# Editing a two-helix minibinder against a PepSY-like domain

The surface covered by this binder was mostly β-strand, with hydrophobic side chains near the target's N-terminus and a cluster of aspartates farther along. The target was a beta-lactamase-inhibitor-like PepSY-like domain-containing protein from unclassified Verrucomicrobiae. Every structure and outcome here is a computed prediction, and none comes from an assay.

Target sequence: MKKQFVLDLSANLLGSTFTSVRAEGVSLKQCPEPVRETIHHHCHPGQIDGVNAVRAKDRLLYVVEIDRPGAGERMLHVSGDGSLLRIVDQIGLRDLPRPVKAALHPFLGEGNRFDGADRVISENRTEYHVDFDLIDEVDLHLVIGEGGEILRHREEADF

Starting binder, 63 residues: QRRPSRRDLMEELLRAFRRQAAEEIEEEMEEEEEDGEEVEERRRRRLKRLEISFIFALAYLLQ

A model of the two together, with the target as the first chain:
């Protein structure tokens, strides 16, 4: 599968520690029953595009891509024991909660372009990752809580 | 000489992820003579979502 999340990436720091993250496409039948149960519970009404088993050290995570016709794409993070760790949903500007939209107001003018948003749902928190292309070829990444609080603000040069 | 922190490892792996994504975009543009604006935008948006997913995955895996 060429659409694997991560094929094989390595960290080579200070010449002494070598850590890699490997991703491997797997079928549903290869997933443990608790993992399959969680995937089925959260994929409706979509179709599963793929499941990747992602490993580093002794830990295992299943990353599931779900295509939802008429709705944005969904990703699930499921632990090896079947616990749902995160849902990442592609959403549009109009799907943002009112307090989040209000927090974006300073960035919606001046030739900046809304590039997209993702809703990240964890057990205790929902947060919104919003991207803008600023007019000076700088990418803006915002992380905003449900109440509109800006949790993180990061700018990167576009190159 | 100190060994790298969990944060250092995550940052290095994230840099590697971003580099691989950038190289894949360049390869696709070199092979594609016709620019599909809708296709390119969809591909770019998916890569950003994959990055968000990867950051959270690393936080879990390297815990």
């Amino acid at each position: 599968m060429k659409k694997q999340f991560v094929l094989d990436l390595s960290a080579n720091l200070l010449g002494s520690t070598f850590t890699s993250v490997r991703a491997e496409g797997v079928s549903l039948k290869q997933c443990p029953e608790p993992v399959r149960e969680t995937i089925h519970h959260h994929c409706h009404p979509g179709q599963i595009d793929g499941v990747n088993a992602v490993r580093a050290k002794d830990r295992l995570l299943y990353v599931v891509e779900i295509d939802r016709p008429g709705a944005g794409e969904r990703m699930l993070h499921v632990s090896g024991d079947g616990s749902l760790l995160r849902i990442v949903d592609q959403i549009g500007l109009r799907d943002l909660p009112r307090p989040v939209k209000a927090a974006l107001h300073p960035f919606l003018g001046e030739g900046n372009r809304f590039d997209g948003a993702d809703r990240v749902i964890s057990e205790n928190r929902t947060e919104y990752h919003v991207d803008f292309d600023l007019i000076d070829e700088v990418d803006l990444h915002l992380v905003i809580g449900e109440g509109g609080e800006i949790l993180r603000h990061r700018e990167e040069a576009d190159f | 000489q100190r060994r790298p922190s969990r944060r250092d490892l995550m940052e290095e792996l994230l840099r590697a992820f971003r580099r691989q994504a950038a190289e894949e975009i360049e390869e696709e543009m070199e092979e594609e003579e016709e620019d599909g604006e809708e296709v390119e935008e969809r591909r770019r948006r998916r890569l950003k979502r994959l990055e968000i997913s990867f950051i959270f995955a690393l936080a879990y895996l390297l815990q």

Each round edited the current lead and was compared with it. Target residues are labelled as such, and all others belong to the binder.

## Helix 2 and its partners on helix 1

Round 1 made A16→E/R49→K. On helix 1, A16 lay against target L9. On helix 2, R49 salt-bridged target E73, hydrogen-bonded to target Q90 and touched target V88 and D118. Once both edits were in, predicted affinity was lower, and they were dropped. E16 still met target L9, while K49 kept the bridge and touched target M75 but lost the other partners. Lysine may have lacked arginine's reach, though E16 could share the blame.

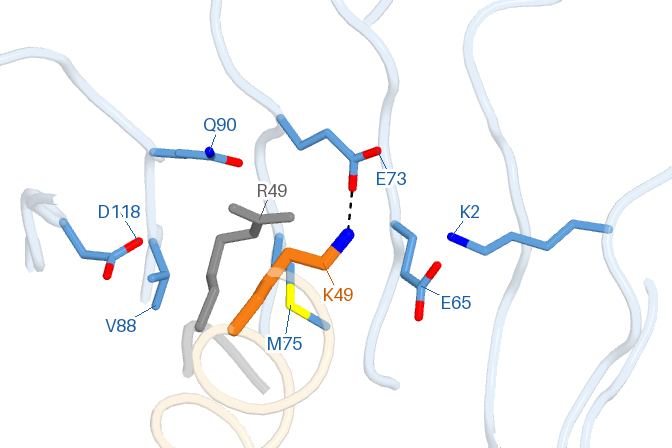
R49→K near target E73, M75, Q90 and D118, with the old side chain gray, the new one orange and target residues blue. Each close-up shows one of several predicted models, with close polar atoms joined by dashes; the text goes by what most predictions agree on, which may be fewer bonds.

Round 2 made K48→P, replacing a helix 2 lysine that paired with target D115 and lay against target D131. The computed call was far worse. No reliable bound arrangement emerged. Proline removes both the charge and a backbone NH, so it probably disrupted the helix as well as the salt bridge.

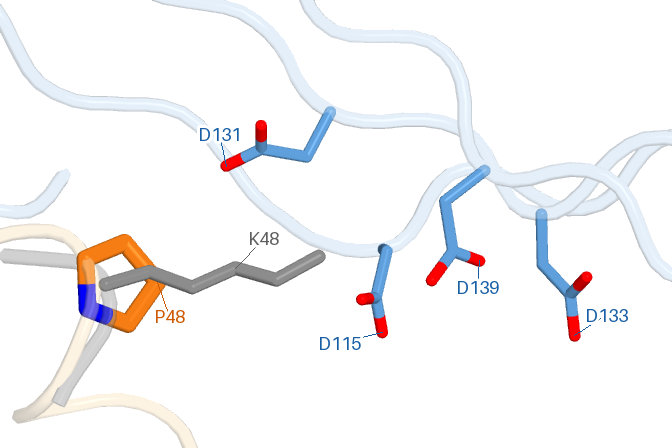
K48→P beside target D115, D131, D133 and D139.

Round 3 made F17→L/Y60→F. F17 on helix 1 touched target L9, while Y60, late in helix 2, rested on target R59, L61 and L85 and hydrogen-bonded to that arginine's backbone. What the pair produced was far weaker predicted binding. The binder could not be placed with confidence, so there were no contacts to distinguish the lost ring at 17 from the lost hydroxyl at 60.

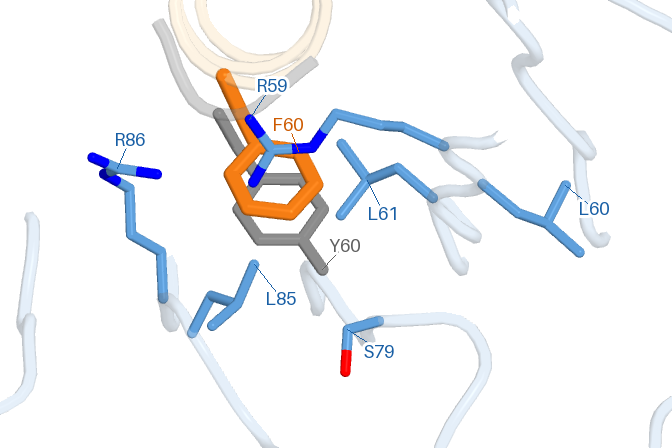
Y60→F among target R59, L61 and L85.

## The edges of the interface

Round 4 made L9→I/E24→Q on helix 1. L9 only grazed target A11, L13 and T19, and E24 had no lasting partner. The pair was expected to improve binding and became the current lead. I9 settled against target A11 and F18, Q24 hydrogen-bonded to the backbone of target V6, and Q20 gained a bond to that of target D8. Unlike glutamate, glutamine can donate a hydrogen bond, which suits an exposed strand edge, but either edit could have supplied the gain.

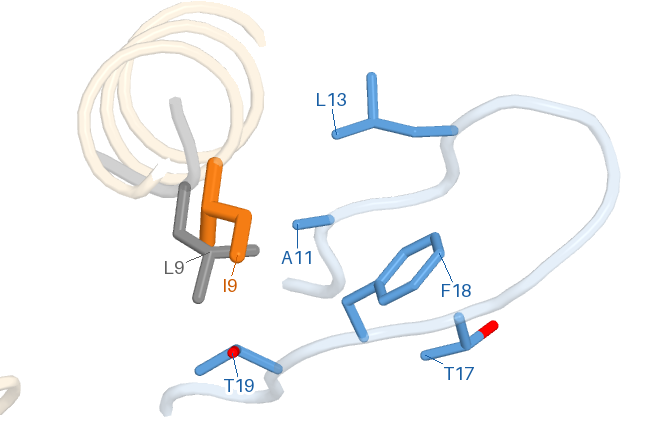
L9→I near target A11, L13 and F18.

Round 5 made R44→K/Q63→P. R44 on helix 2 bridged target D115, D133 and D139 but sat close to the positive target R113, and the terminal Q63 brushed target R59. This variant's modelled grip was tighter than before, so both edits were kept. K44 paired with target D158, P63 rested on target R59, and L62 reached target T19. Less repulsion or a better-seated tail might explain it.

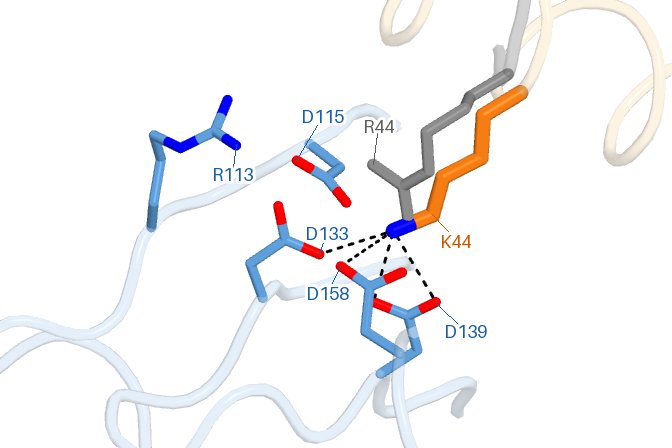
R44→K near target R113, D115, D133, D139 and D158.

## Along helix 2

Round 6 made S53→R. The serine touched target M75 and hydrogen-bonded to target H77. With arginine there, predicted affinity was far lower. R53 gained salt bridges to target E65 and E73 but came close to target K3, and R45 lost its contacts with target G116 and A117. The site probably had too little room for a long, charged side chain.

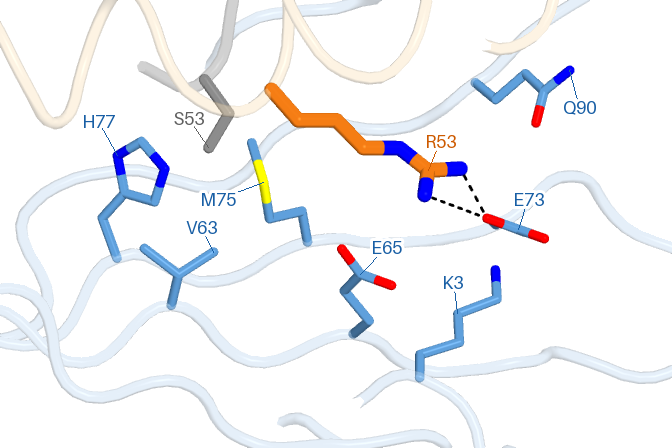
S53→R among target K3, E65, E73, M75 and H77.

Round 7 made E28→Q/K44→R. E28 on helix 1 skimmed target K3, and K44 paired with target D158. The predicted call was no real difference, and the current lead stayed. Q28 hydrogen-bonded to the backbone of target Q4, while R44 found no stable partner. A gain and a loss may have cancelled.

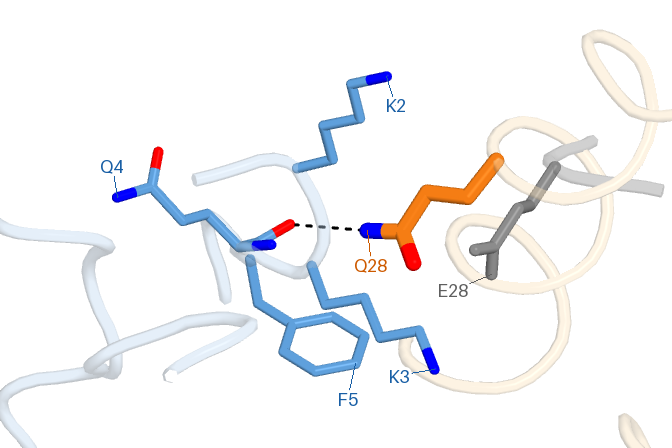
E28→Q beside target K3, Q4 and F5.

Round 8 made F54→E/F56→D. F54 lay on target L9, and F56 covered target R86, V120 and H129, with a backbone hydrogen bond to that arginine. The result was much weaker modelled binding. E54 hardly reached target L9, and D56 salt-bridged target R86 but left the other two residues. One new ion pair apparently could not replace two aromatic rings.

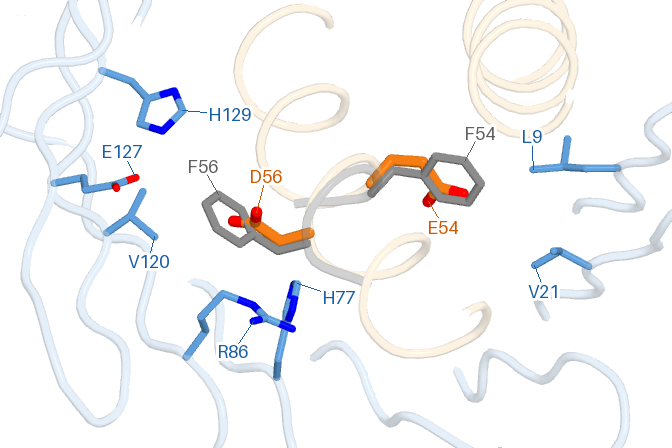
F54→E/F56→D with target L9, R86, V120 and H129.

Round 9 made Y60→V, replacing the ring that lay across target R59, L61 and L85. The edit was expected to weaken binding greatly. V60 kept the backbone bond to target R59 but packed only against target L85, and P63 lost its contact too. Valine was probably too short to span the patch. Size may not be everything, since the phenylalanine variant in round 3 also fared badly, albeit with a second edit.

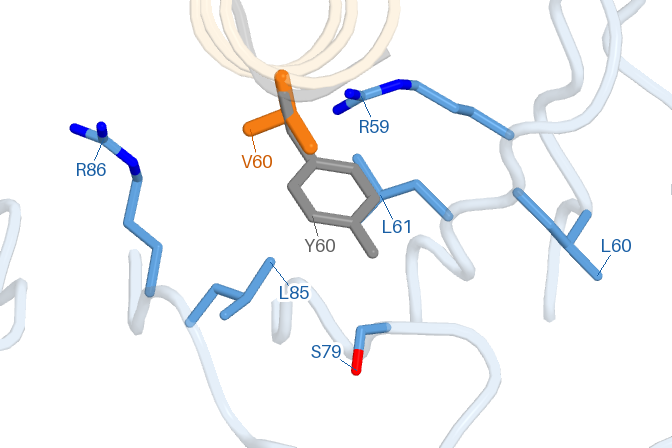
Y60→V near target R59, L61 and L85.

Round 10 made L13→A/F56→I. L13 on helix 1 contacted target L9, S10, A11, T19 and V21, while F56 covered target R86, V120 and H129. The variant's predicted grip was far looser than before. A13 made only glancing contacts. I56 touched target H77, R86 and V120 but lost target H129 and the backbone bond. The gap left by alanine was a plausible cause, although neither edit was tested alone.

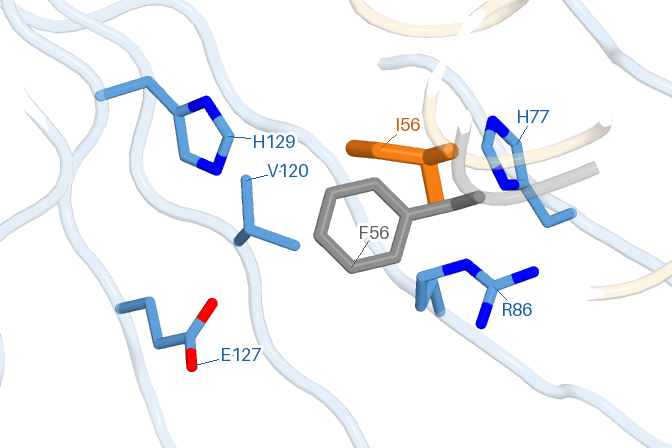
F56→I among target H77, R86, V120 and H129.

## The N-terminal strand and the acidic patch

Round 11 made Q24→F/R45→N. Q24 touched target F5 and bonded to the backbone of target V6. R45 on helix 2 bridged target D118 and D131 and contacted target G116 and A117. Once these edits were in, computed affinity was lower. F24 lay along target K3, Q4 and F5 without a hydrogen bond, and N45 merely brushed target Q90. Added packing seemingly did not repay the lost polar contacts.

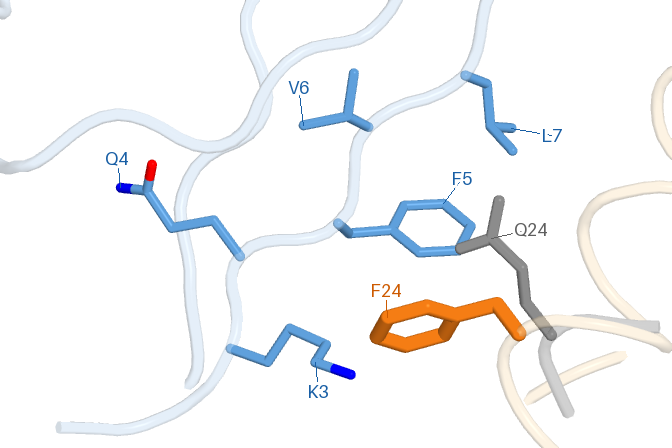
Q24→F along target K3, Q4, F5 and V6.

Round 12 made F17→Y/K44→Y. F17 rested on target L7 and L9, and K44 paired with target D158. The modelled call was worse. Y17 kept its contacts and added target F5, but Y44 only grazed target D115 and D139, and K48 lost its bridge to target D115. That suggested trouble at the acidic patch, without clearing Y17.

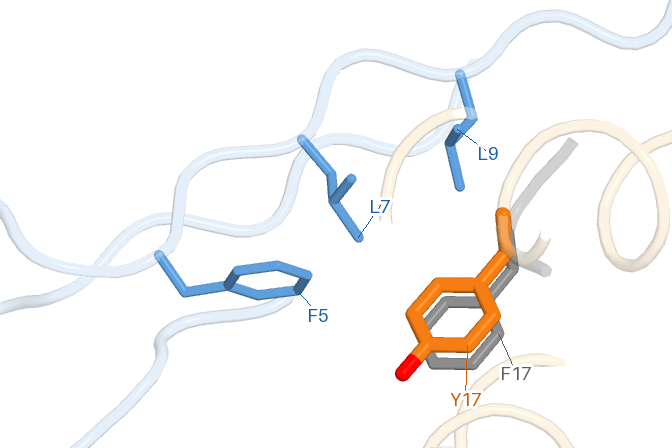
F17→Y against target F5, L7 and L9.

Round 13 made E12→D/R49→K. E12 on helix 1 touched target A11 and L13, while R49 now bridged target E73 and D118 and lay against target M75 and Q90. What this produced was weaker predicted binding. D12 kept its contacts and added a bond to the backbone of target N12. K49 held target E73 and M75, but both it and R45 lost their bridges to target D118, which again pointed toward lysine as the likelier cost.

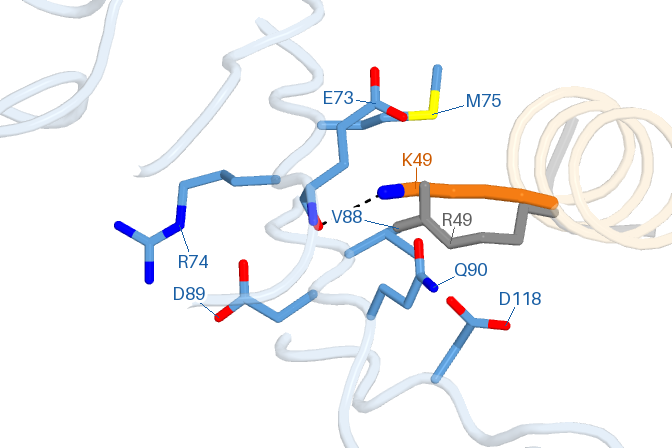
R49→K near target E73, M75, Q90 and D118.

## Along helix 1

Round 14 made A16→Q, where alanine lay against target L9. It was expected to leave binding about as it was, and it was not kept. Q16 retained that contact and hydrogen-bonded to the backbone of target S10. The position evidently had room, but the new bond may only have replaced one to water.

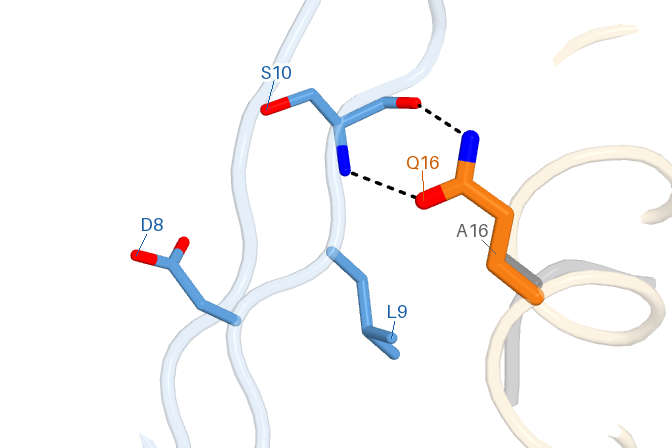
A16→Q beside target D8, L9 and S10.

Round 15 made E28→Q alone, at the glutamate that skimmed target K3. The variant's computed grip was tighter than before, and it became the current lead. Q28 bonded to the backbone of target Q4, joining Q20 and Q24 along the strand and probably securing its end. This also suggested that K44→R had offset the benefit in round 7.

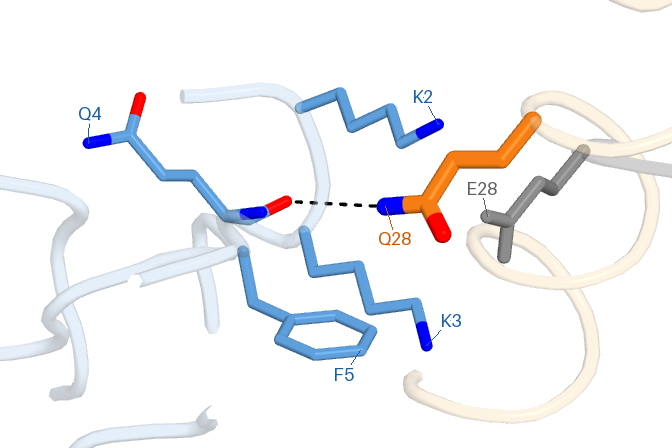
E28→Q beside target K3, Q4 and F5.

Round 16 made A21→L/R49→K. A21 sat just at the edge of target F5 and L7, and R49 bridged target E73 and D118. With both edits in, predicted affinity was far lower. L21 reached target F5, while K49 contacted target M75, V88 and Q90 but formed neither salt bridge. Those losses probably mattered, and leucine may also have crowded the site.

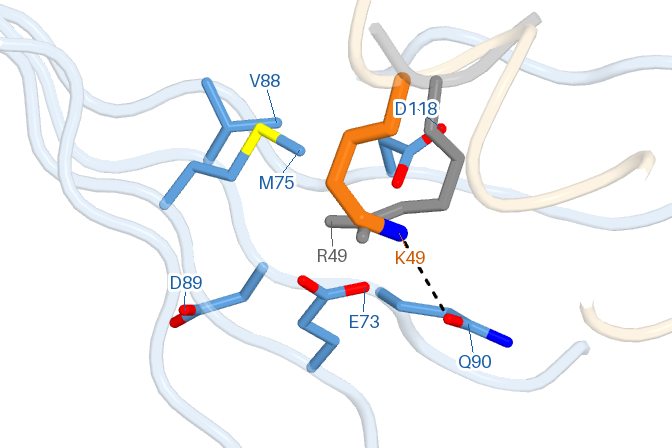
R49→K among target E73, M75, V88, Q90 and D118.

Round 17 made L13→Y/R45→Y. L13 nestled among target L9, S10, A11, T19 and V21, and R45 bridged target D118 and D131. The computed call was far worse, so the current lead stayed. Y13 kept most contacts and bonded to the backbone of target T19, while Y45 lay on target Q90 and G116 without either bridge. The lost charge fitted round 11, though extra bulk at 13 could have contributed.

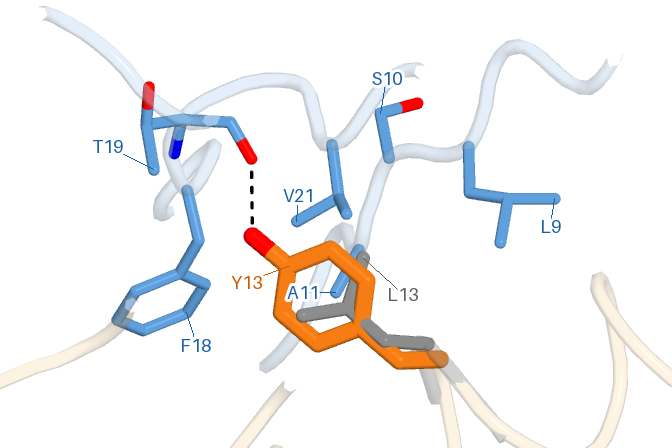
L13→Y among target L9, S10, A11, T19 and V21.

## The whole interface

The best design came from round 15 and carried L9→I/E24→Q/E28→Q/R44→K/Q63→P. It was predicted to bind far better than the start, with a confidently modelled interface.

Final binder: QRRPSRRDIMEELLRAFRRQAAEQIEEQMEEEEEDGEEVEERRKRRLKRLEISFIFALAYLLP

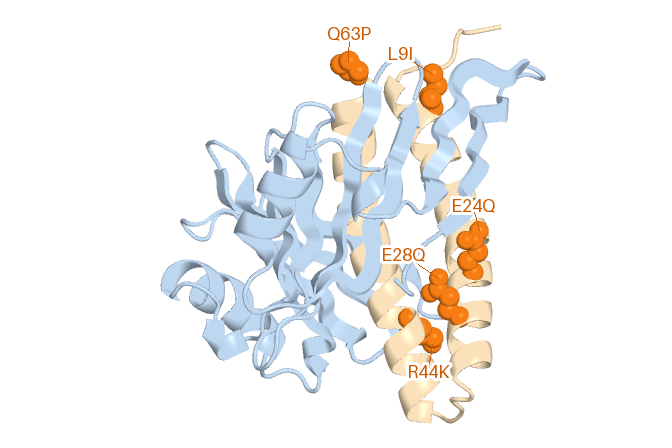
The final complex, with the target pale blue, the binder pale orange and side chains that differ from the start as orange spheres.

On helix 1, the predictions favored hydrophobic I9, L13 and F17 over the region around target L7, L9, A11 and F18. They also favored glutamines at 20, 24 and 28, bonding to the backbone of target D8, V6 and Q4. Only Q28 had its benefit isolated, and position 16 accepted alanine or glutamine.

On helix 2, they favored positive side chains facing the target's acids: R45 at target D118 and D131, K48 at target D115, and R49 at target E73 and D118, with lysine apparently preferred at 44. Beyond these, they favored a small serine at 53 beside target H77, aromatic F54 and F56, and Y60 across target R59, L61 and L85.

The clearest things to avoid were proline at 48, arginine at 53 and valine at 60, each predicted to be very costly alone. Lysine at 49, neutral residues at 45, acids at 54 and 56, and alanine or tyrosine at 13 were also disfavored, though only ever tested alongside another edit.